# Side-chain replacements in a nanobody against an MmyB-like protein

The target is the MmyB-like transcription regulator ligand binding domain-containing protein from Actinomycetes.

Target sequence: MRPSVLRIVEGLHDQPAYVRNNRMDIPAANPLARALLSEVFEQEPANTCRFVLLDPRATRLYPDWERVARDAVGVLRVEVAKNPYDRELSNLIGELSTRSDAFRTMWGAHDVHVFTEGTKRFHHPAVGEMELVHESLDLPGEQGLSITVYGADPGTPAADALKLLASWAASQNRDAAASQADTEH

Starting nanobody, numbered sequentially along the chain: QVQLQESGGGLVQAGGSLRLSCAASGRTSSINIVGWFRKAPGKEREFVAAIILPKNSAYYADSVKGRFAFSRDNAKNTVYLQMNSLKPEDTAVYYCVAVLYYDPDEPPSSNNLYWGQGTQVTVSS

All structures and effects on binding described here are computer predictions, not measurements.

Mutant 1. I52V+Y101K+D105S outperforms the starting nanobody in silico and becomes the incumbent. In CDR2, the smaller valine keeps isoleucine's contacts with S167, W168 and S171 on a target helix. CDR3 positions 101 and 105 have no steady contact before or after. Elsewhere, binder I33 reaches target L164, while binder K55 loses its hydrogen bond to target Q172. These contacts do not clearly explain the gain, and no single replacement can be credited.

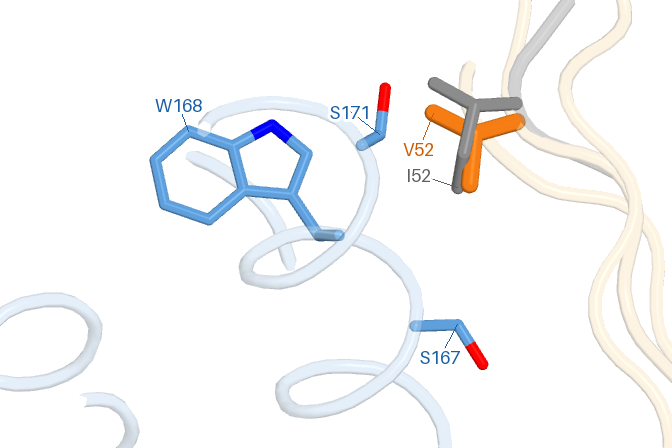
I52V with target S167, W168 and S171, showing the old side chain in gray, the new one in orange and target residues in blue. Here and below, any dashes link polar atoms that lie close in one sampled model; a bond that most other predictions lack is treated as absent in the text.

Mutant 2. V99I+L100P+S110Q, all in CDR3, is predicted to be very harmful, so the incumbent stays. Isoleucine keeps valine's contact with target V127 and adds L164, while positions 100 and 110 still only graze target A126 and E129. Among other shifts, binder N32 loses a hydrogen bond to the target's A126 backbone. Proline may distort the loop, or isoleucine may crowd it.

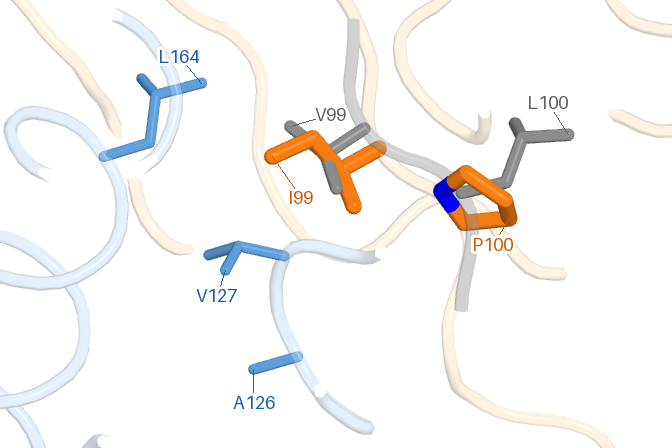
V99I+L100P with target A126, V127 and L164.

Mutant 3. S57A is predicted to be harmless but brings no gain and is not kept. Either side chain at this CDR2 position only brushes target S171 and R174, which suggests that the serine hydroxyl contributes little.

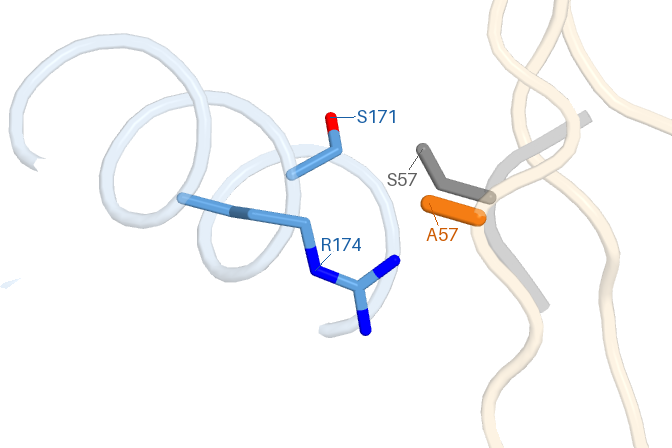
S57A beside target S171 and R174.

Mutant 4. P54A+N112R is predicted to be helpful, and both replacements carry forward. In CDR3, asparagine simply rests against target G128. Arginine keeps that contact and adds hydrogen bonds to the backbone of target H124, P125 and A126. Its long side chain ends in several donors well suited to carbonyl oxygens, a plausible source of the gain.

Position 54 in CDR2 has no steady contact either way, but removing proline may matter too: nearby K55 and S57 now meet target S171, and the binder's A58 backbone bonds to target R174. The N32 bond disappears here as well, so its loss alone is unlikely to explain mutant 2.

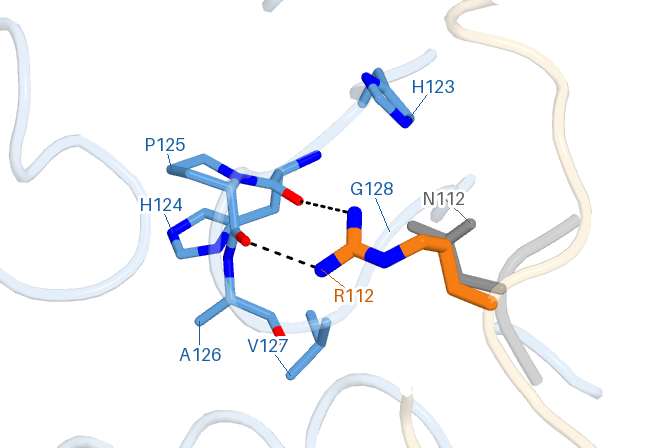
N112R with the target stretch from H123 to G128.

Mutant 5. A58D performs about as well as the incumbent in silico and is set aside. This CDR2 residue bonds to target R174 through its backbone, which aspartate offers just as alanine does. The new negative charge forms no salt bridge with that arginine.

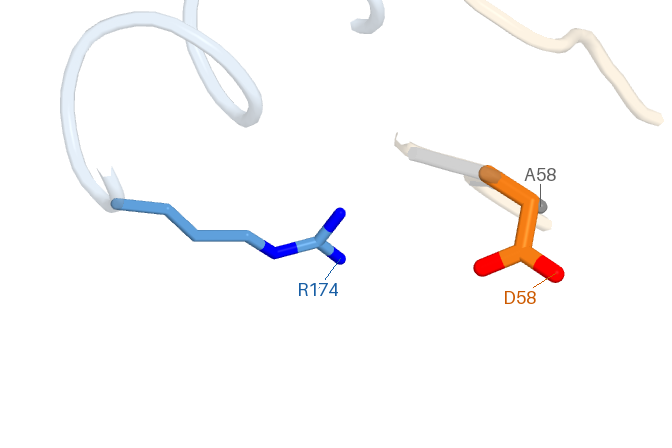
A58D next to target R174.

Mutant 6. L113R outperforms the incumbent in silico and takes its place. Leucine at this CDR3 position lies against target L164. Arginine instead lies along target E129 and hydrogen-bonds to the backbone of V127 and E129. As the only replacement, it earns the credit. The likely reason is that this target strand offers backbone acceptors that leucine cannot use.

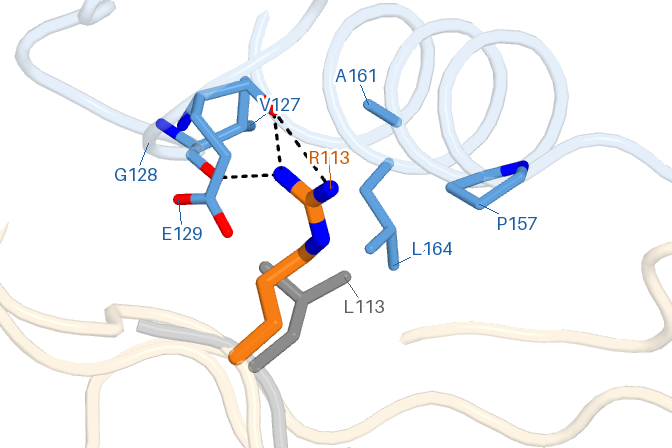
L113R with target V127, G128, E129, P157, A161 and L164.

Mutant 7. The combination S57A+Y59R+Y102R is predicted to be neutral and is not adopted. A57 still touches target S171 but cannot make serine's hydrogen bond to R174. Also in CDR2, R59 keeps tyrosine's contacts with target A166 and S167, loses A170, and bonds to S167 and the K163 backbone. In CDR3, R102 stays against target P125 but puts a positive charge near target R60, where tyrosine had packed. Gains and losses may cancel.

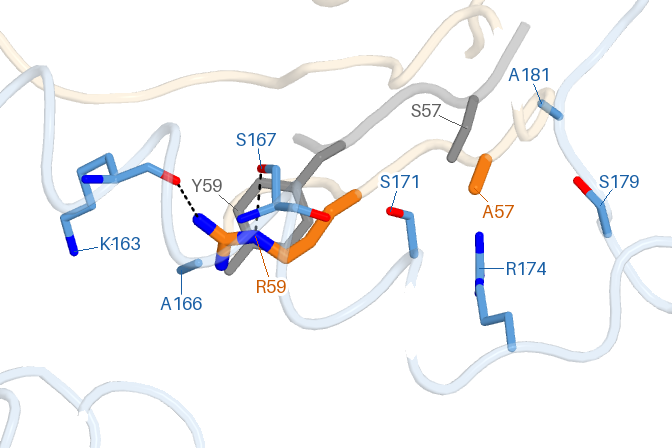
Y59R+S57A with target residues including K163, A166, S167, S171 and R174.

Mutant 8. N111G proves harmless in silico, with no advantage that would displace the incumbent. Asparagine and glycine alike sit at the fringe of target E129. Nearby in CDR3, P108 loses its contact with target R60 and its backbone bond to target H123, so those interactions appear dispensable here.

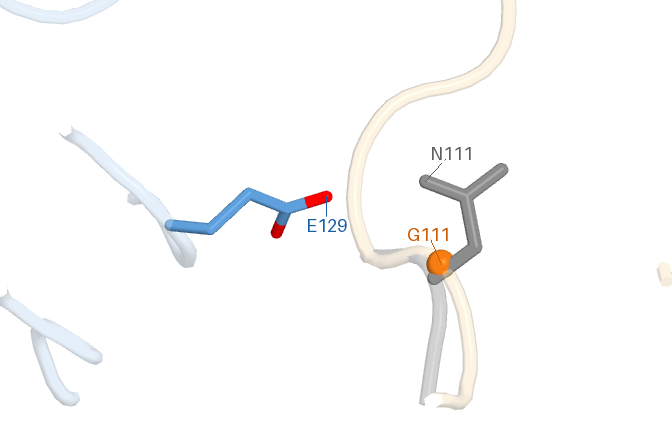
N111G near target E129.

Mutant 9. K55T+V99W+R113V underperforms severely in silico and is dropped. The mutant cannot be placed reliably on the target, so only the old contacts offer clues. In the incumbent, K55 in CDR2 forms a hydrogen bond with target Q172 and a salt bridge with D175, V99 sits against target V127, and R113 bonds to the target strand. Threonine lacks the charge, tryptophan may be too bulky, and valine has no side-chain donors. Any of these could contribute.

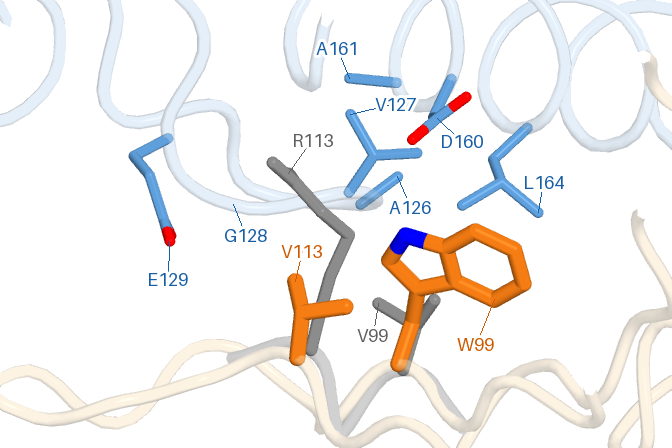
R113V+V99W laid onto the incumbent's pose, with target A126 to E129, D160, A161 and L164.

Mutant 10. With S57R, predicted binding is essentially unchanged, and serine stays. Arginine exchanges serine's hydrogen bond to target R174 for bonds to the backbone of target S171 and N173, while lying against S171 and R174. Extra hydrogen bonds need not help, perhaps because ordering a flexible side chain and stripping its water offsets them.

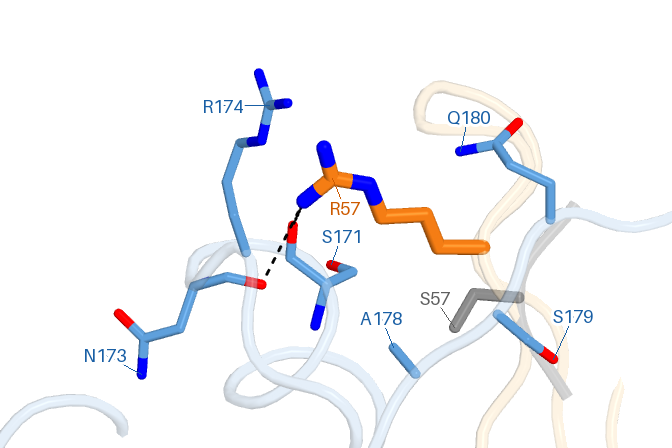
S57R with target residues including S171, N173 and R174.

Mutant 11. V52I+V97Y is predicted to be highly harmful and is rejected. No dependable model of the complex emerges. In the incumbent, V52 touches target S171, and V97, at the base of CDR3, touches target L164. The starting nanobody accommodates isoleucine at 52, so suspicion falls mainly on tyrosine being too large for position 97, though it is not tested alone.

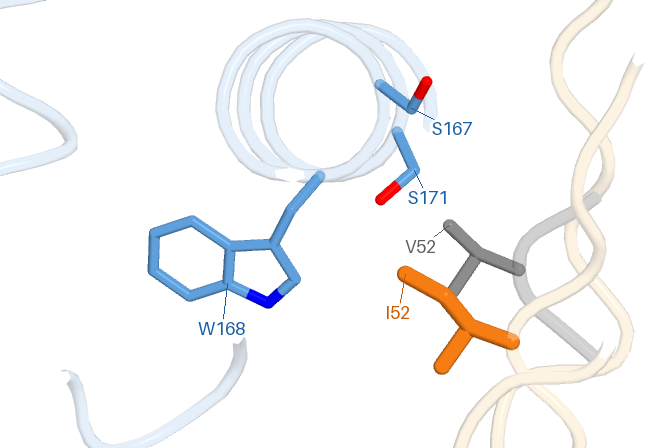
V52I with target S167, W168 and S171.

Mutant 12. On its own, V99I underperforms in silico, and valine is retained. Isoleucine preserves the contact with target V127 and adds L164, while binder I33 gains target W168. The added contacts do not explain the loss, but one extra carbon may strain an already close fit. This replacement probably accounts for part of the larger drop in mutant 2.

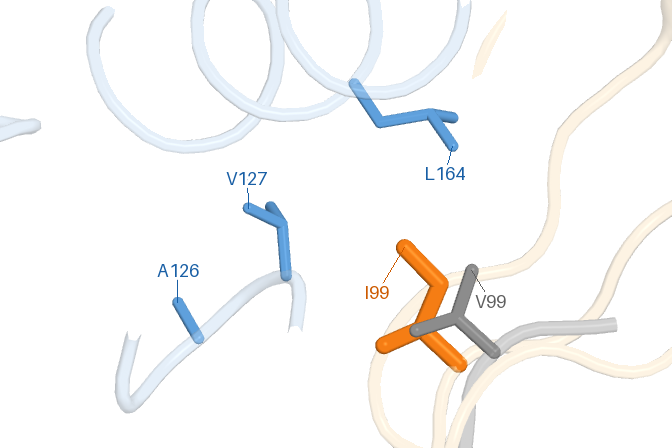
V99I among target A126, V127 and L164.

Mutant 13. Y59Q+V97A is predicted to be harmless, though no improvement, and is left behind. Glutamine keeps tyrosine's contacts with target S167 and A170 but not A166, and alanine no longer holds valine's contact with target L164. Binder Y102 gains a hydrogen bond to target R60 as binder K55 loses its bond to target Q172. Set beside mutant 11, this suggests that position 97 tolerates shrinking better than growing.

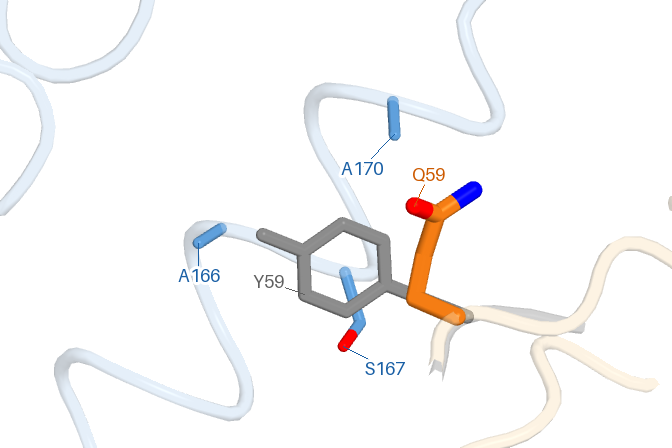
Y59Q with target A166, S167 and A170.

Mutant 14. The pair V52I+R113Y is predicted to be harmful, so the incumbent stands. Isoleucine meets target S167 and W168 where valine meets S171. Tyrosine keeps arginine's bond to the target's V127 backbone and leans on V127 and L164, but gives up both the bond and the packing with E129. That fits a preference for arginine at 113, although isoleucine may share the blame.

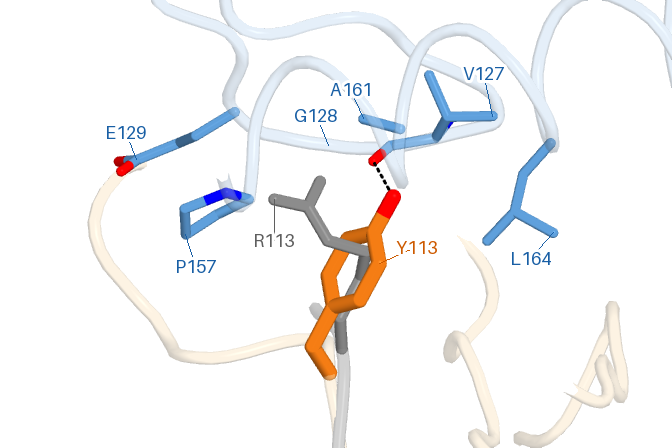
R113Y with target V127, G128, E129, P157, A161 and L164.

Mutant 15. A58S roughly matches the incumbent in silico and is not kept. The backbone bond to target R174 survives, as it does with aspartate, and binder Y59 slips off target A166 at no evident cost. The side chain at 58 again seems to matter little.

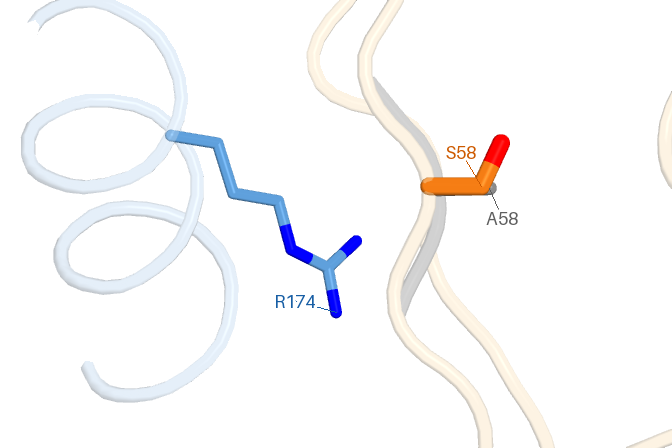
A58S next to target R174.

Mutant 16. V52T+A58T+S110T is predicted to be neither helpful nor harmful, and none of it carries forward. T52, similar in shape to valine, keeps the contact with target S171. T58 loses the backbone bond and only skims target R174, while T110 gives up serine's faint contact with target E129. Even the bond at 58 may therefore be expendable.

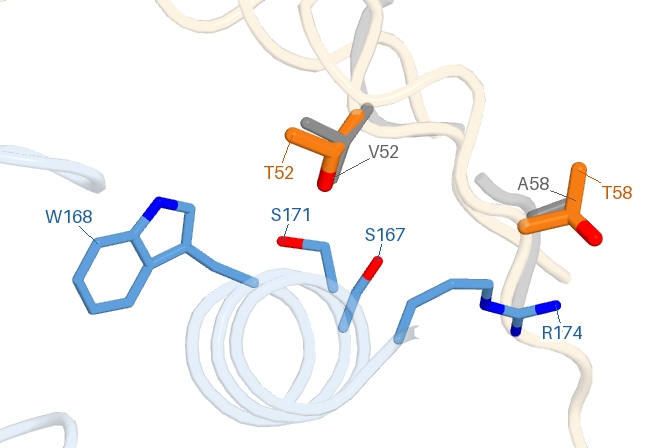
V52T+A58T with target S167, W168, S171 and R174.

Mutant 17. V52T+S57E+V99L underperforms by a wide margin in silico and is discarded. T52 nearly leaves target S171. E57 replaces serine's hydrogen bond to target R174 with a salt bridge, but also approaches the negative target D175, and binder K55 loses its hold on target S171 and Q172. L99 touches target V127 as valine does. Since threonine at 52 is tolerated in mutant 16, repulsion at 57 and extra bulk at 99 are the likelier causes.

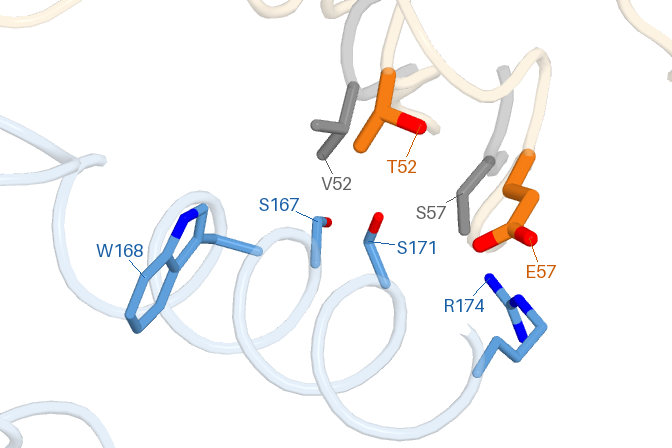
S57E+V52T with target S167, W168, S171 and R174.

Mutant 18. S57Y is predicted to be harmless, with no gain, and the incumbent remains. The ring spreads over target A170, S171 and A177 but loses serine's hydrogen bond to R174. With alanine and arginine also tolerated, this position appears to have room for very different sizes.

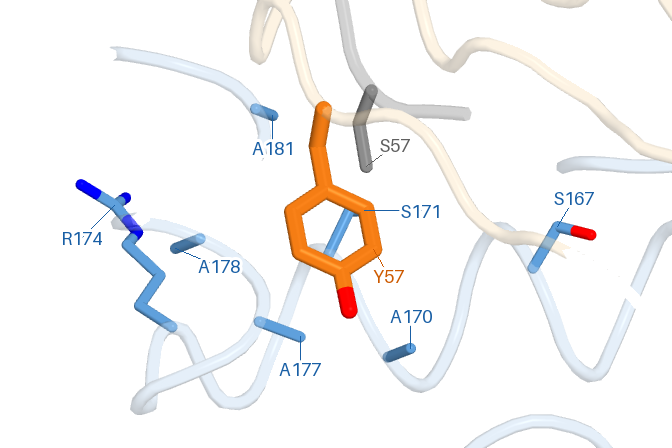
S57Y with target residues including A170, S171, R174 and A177.

The best design overall is mutant 6, which carries I52V+P54A+Y101K+D105S+N112R+L113R. It far outperforms the starting nanobody in silico, and its interface is modelled with confidence.

Final sequence: QVQLQESGGGLVQAGGSLRLSCAASGRTSSINIVGWFRKAPGKEREFVAAIVLAKNSAYYADSVKGRFAFSRDNAKNTVYLQMNSLKPEDTAVYYCVAVLKYDPSEPPSSNRRYWGQGTQVTVSS

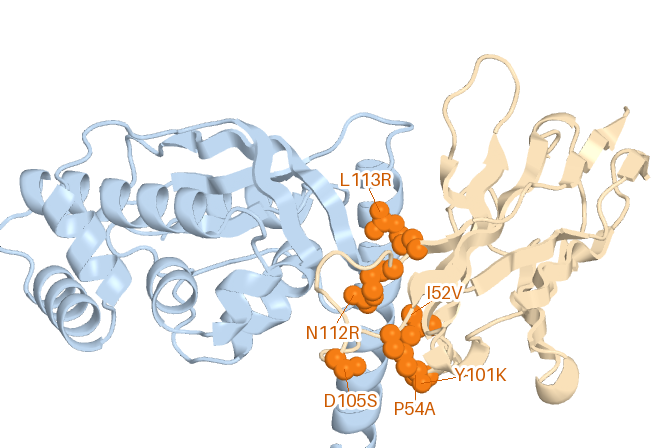
The whole final complex, with the target in pale blue, the binder in pale orange and side chains that differ from the start as orange spheres.

Against this target, the predictions favor long hydrogen-bond donors facing the backbone from target H124 to E129. Arginine supplies them at binder positions 112 and 113, with the cleaner evidence at 113. The framework provides further contacts that no mutant tests: aromatic F37, F47 and W115 cover the patch formed by target D160, K163 and L164, and binder R45 pairs with target D160. Along the same target helix, the favored CDR2 has a compact residue at 52 and a lysine at 55 that reaches target Q172 and D175, although neither is tested alone.

The predictions also favor staying small beside target V127 and L164, with valine at binder position 99 and valine or alanine at 97. Binder positions 57, 58 and 59 accept varied side chains without improving. The changes to avoid are enlarging 99 and, on the less direct evidence of combined replacements, putting a large ring at 97, proline at 100 or an acid at 57 near target D175, or giving up the arginine at 113.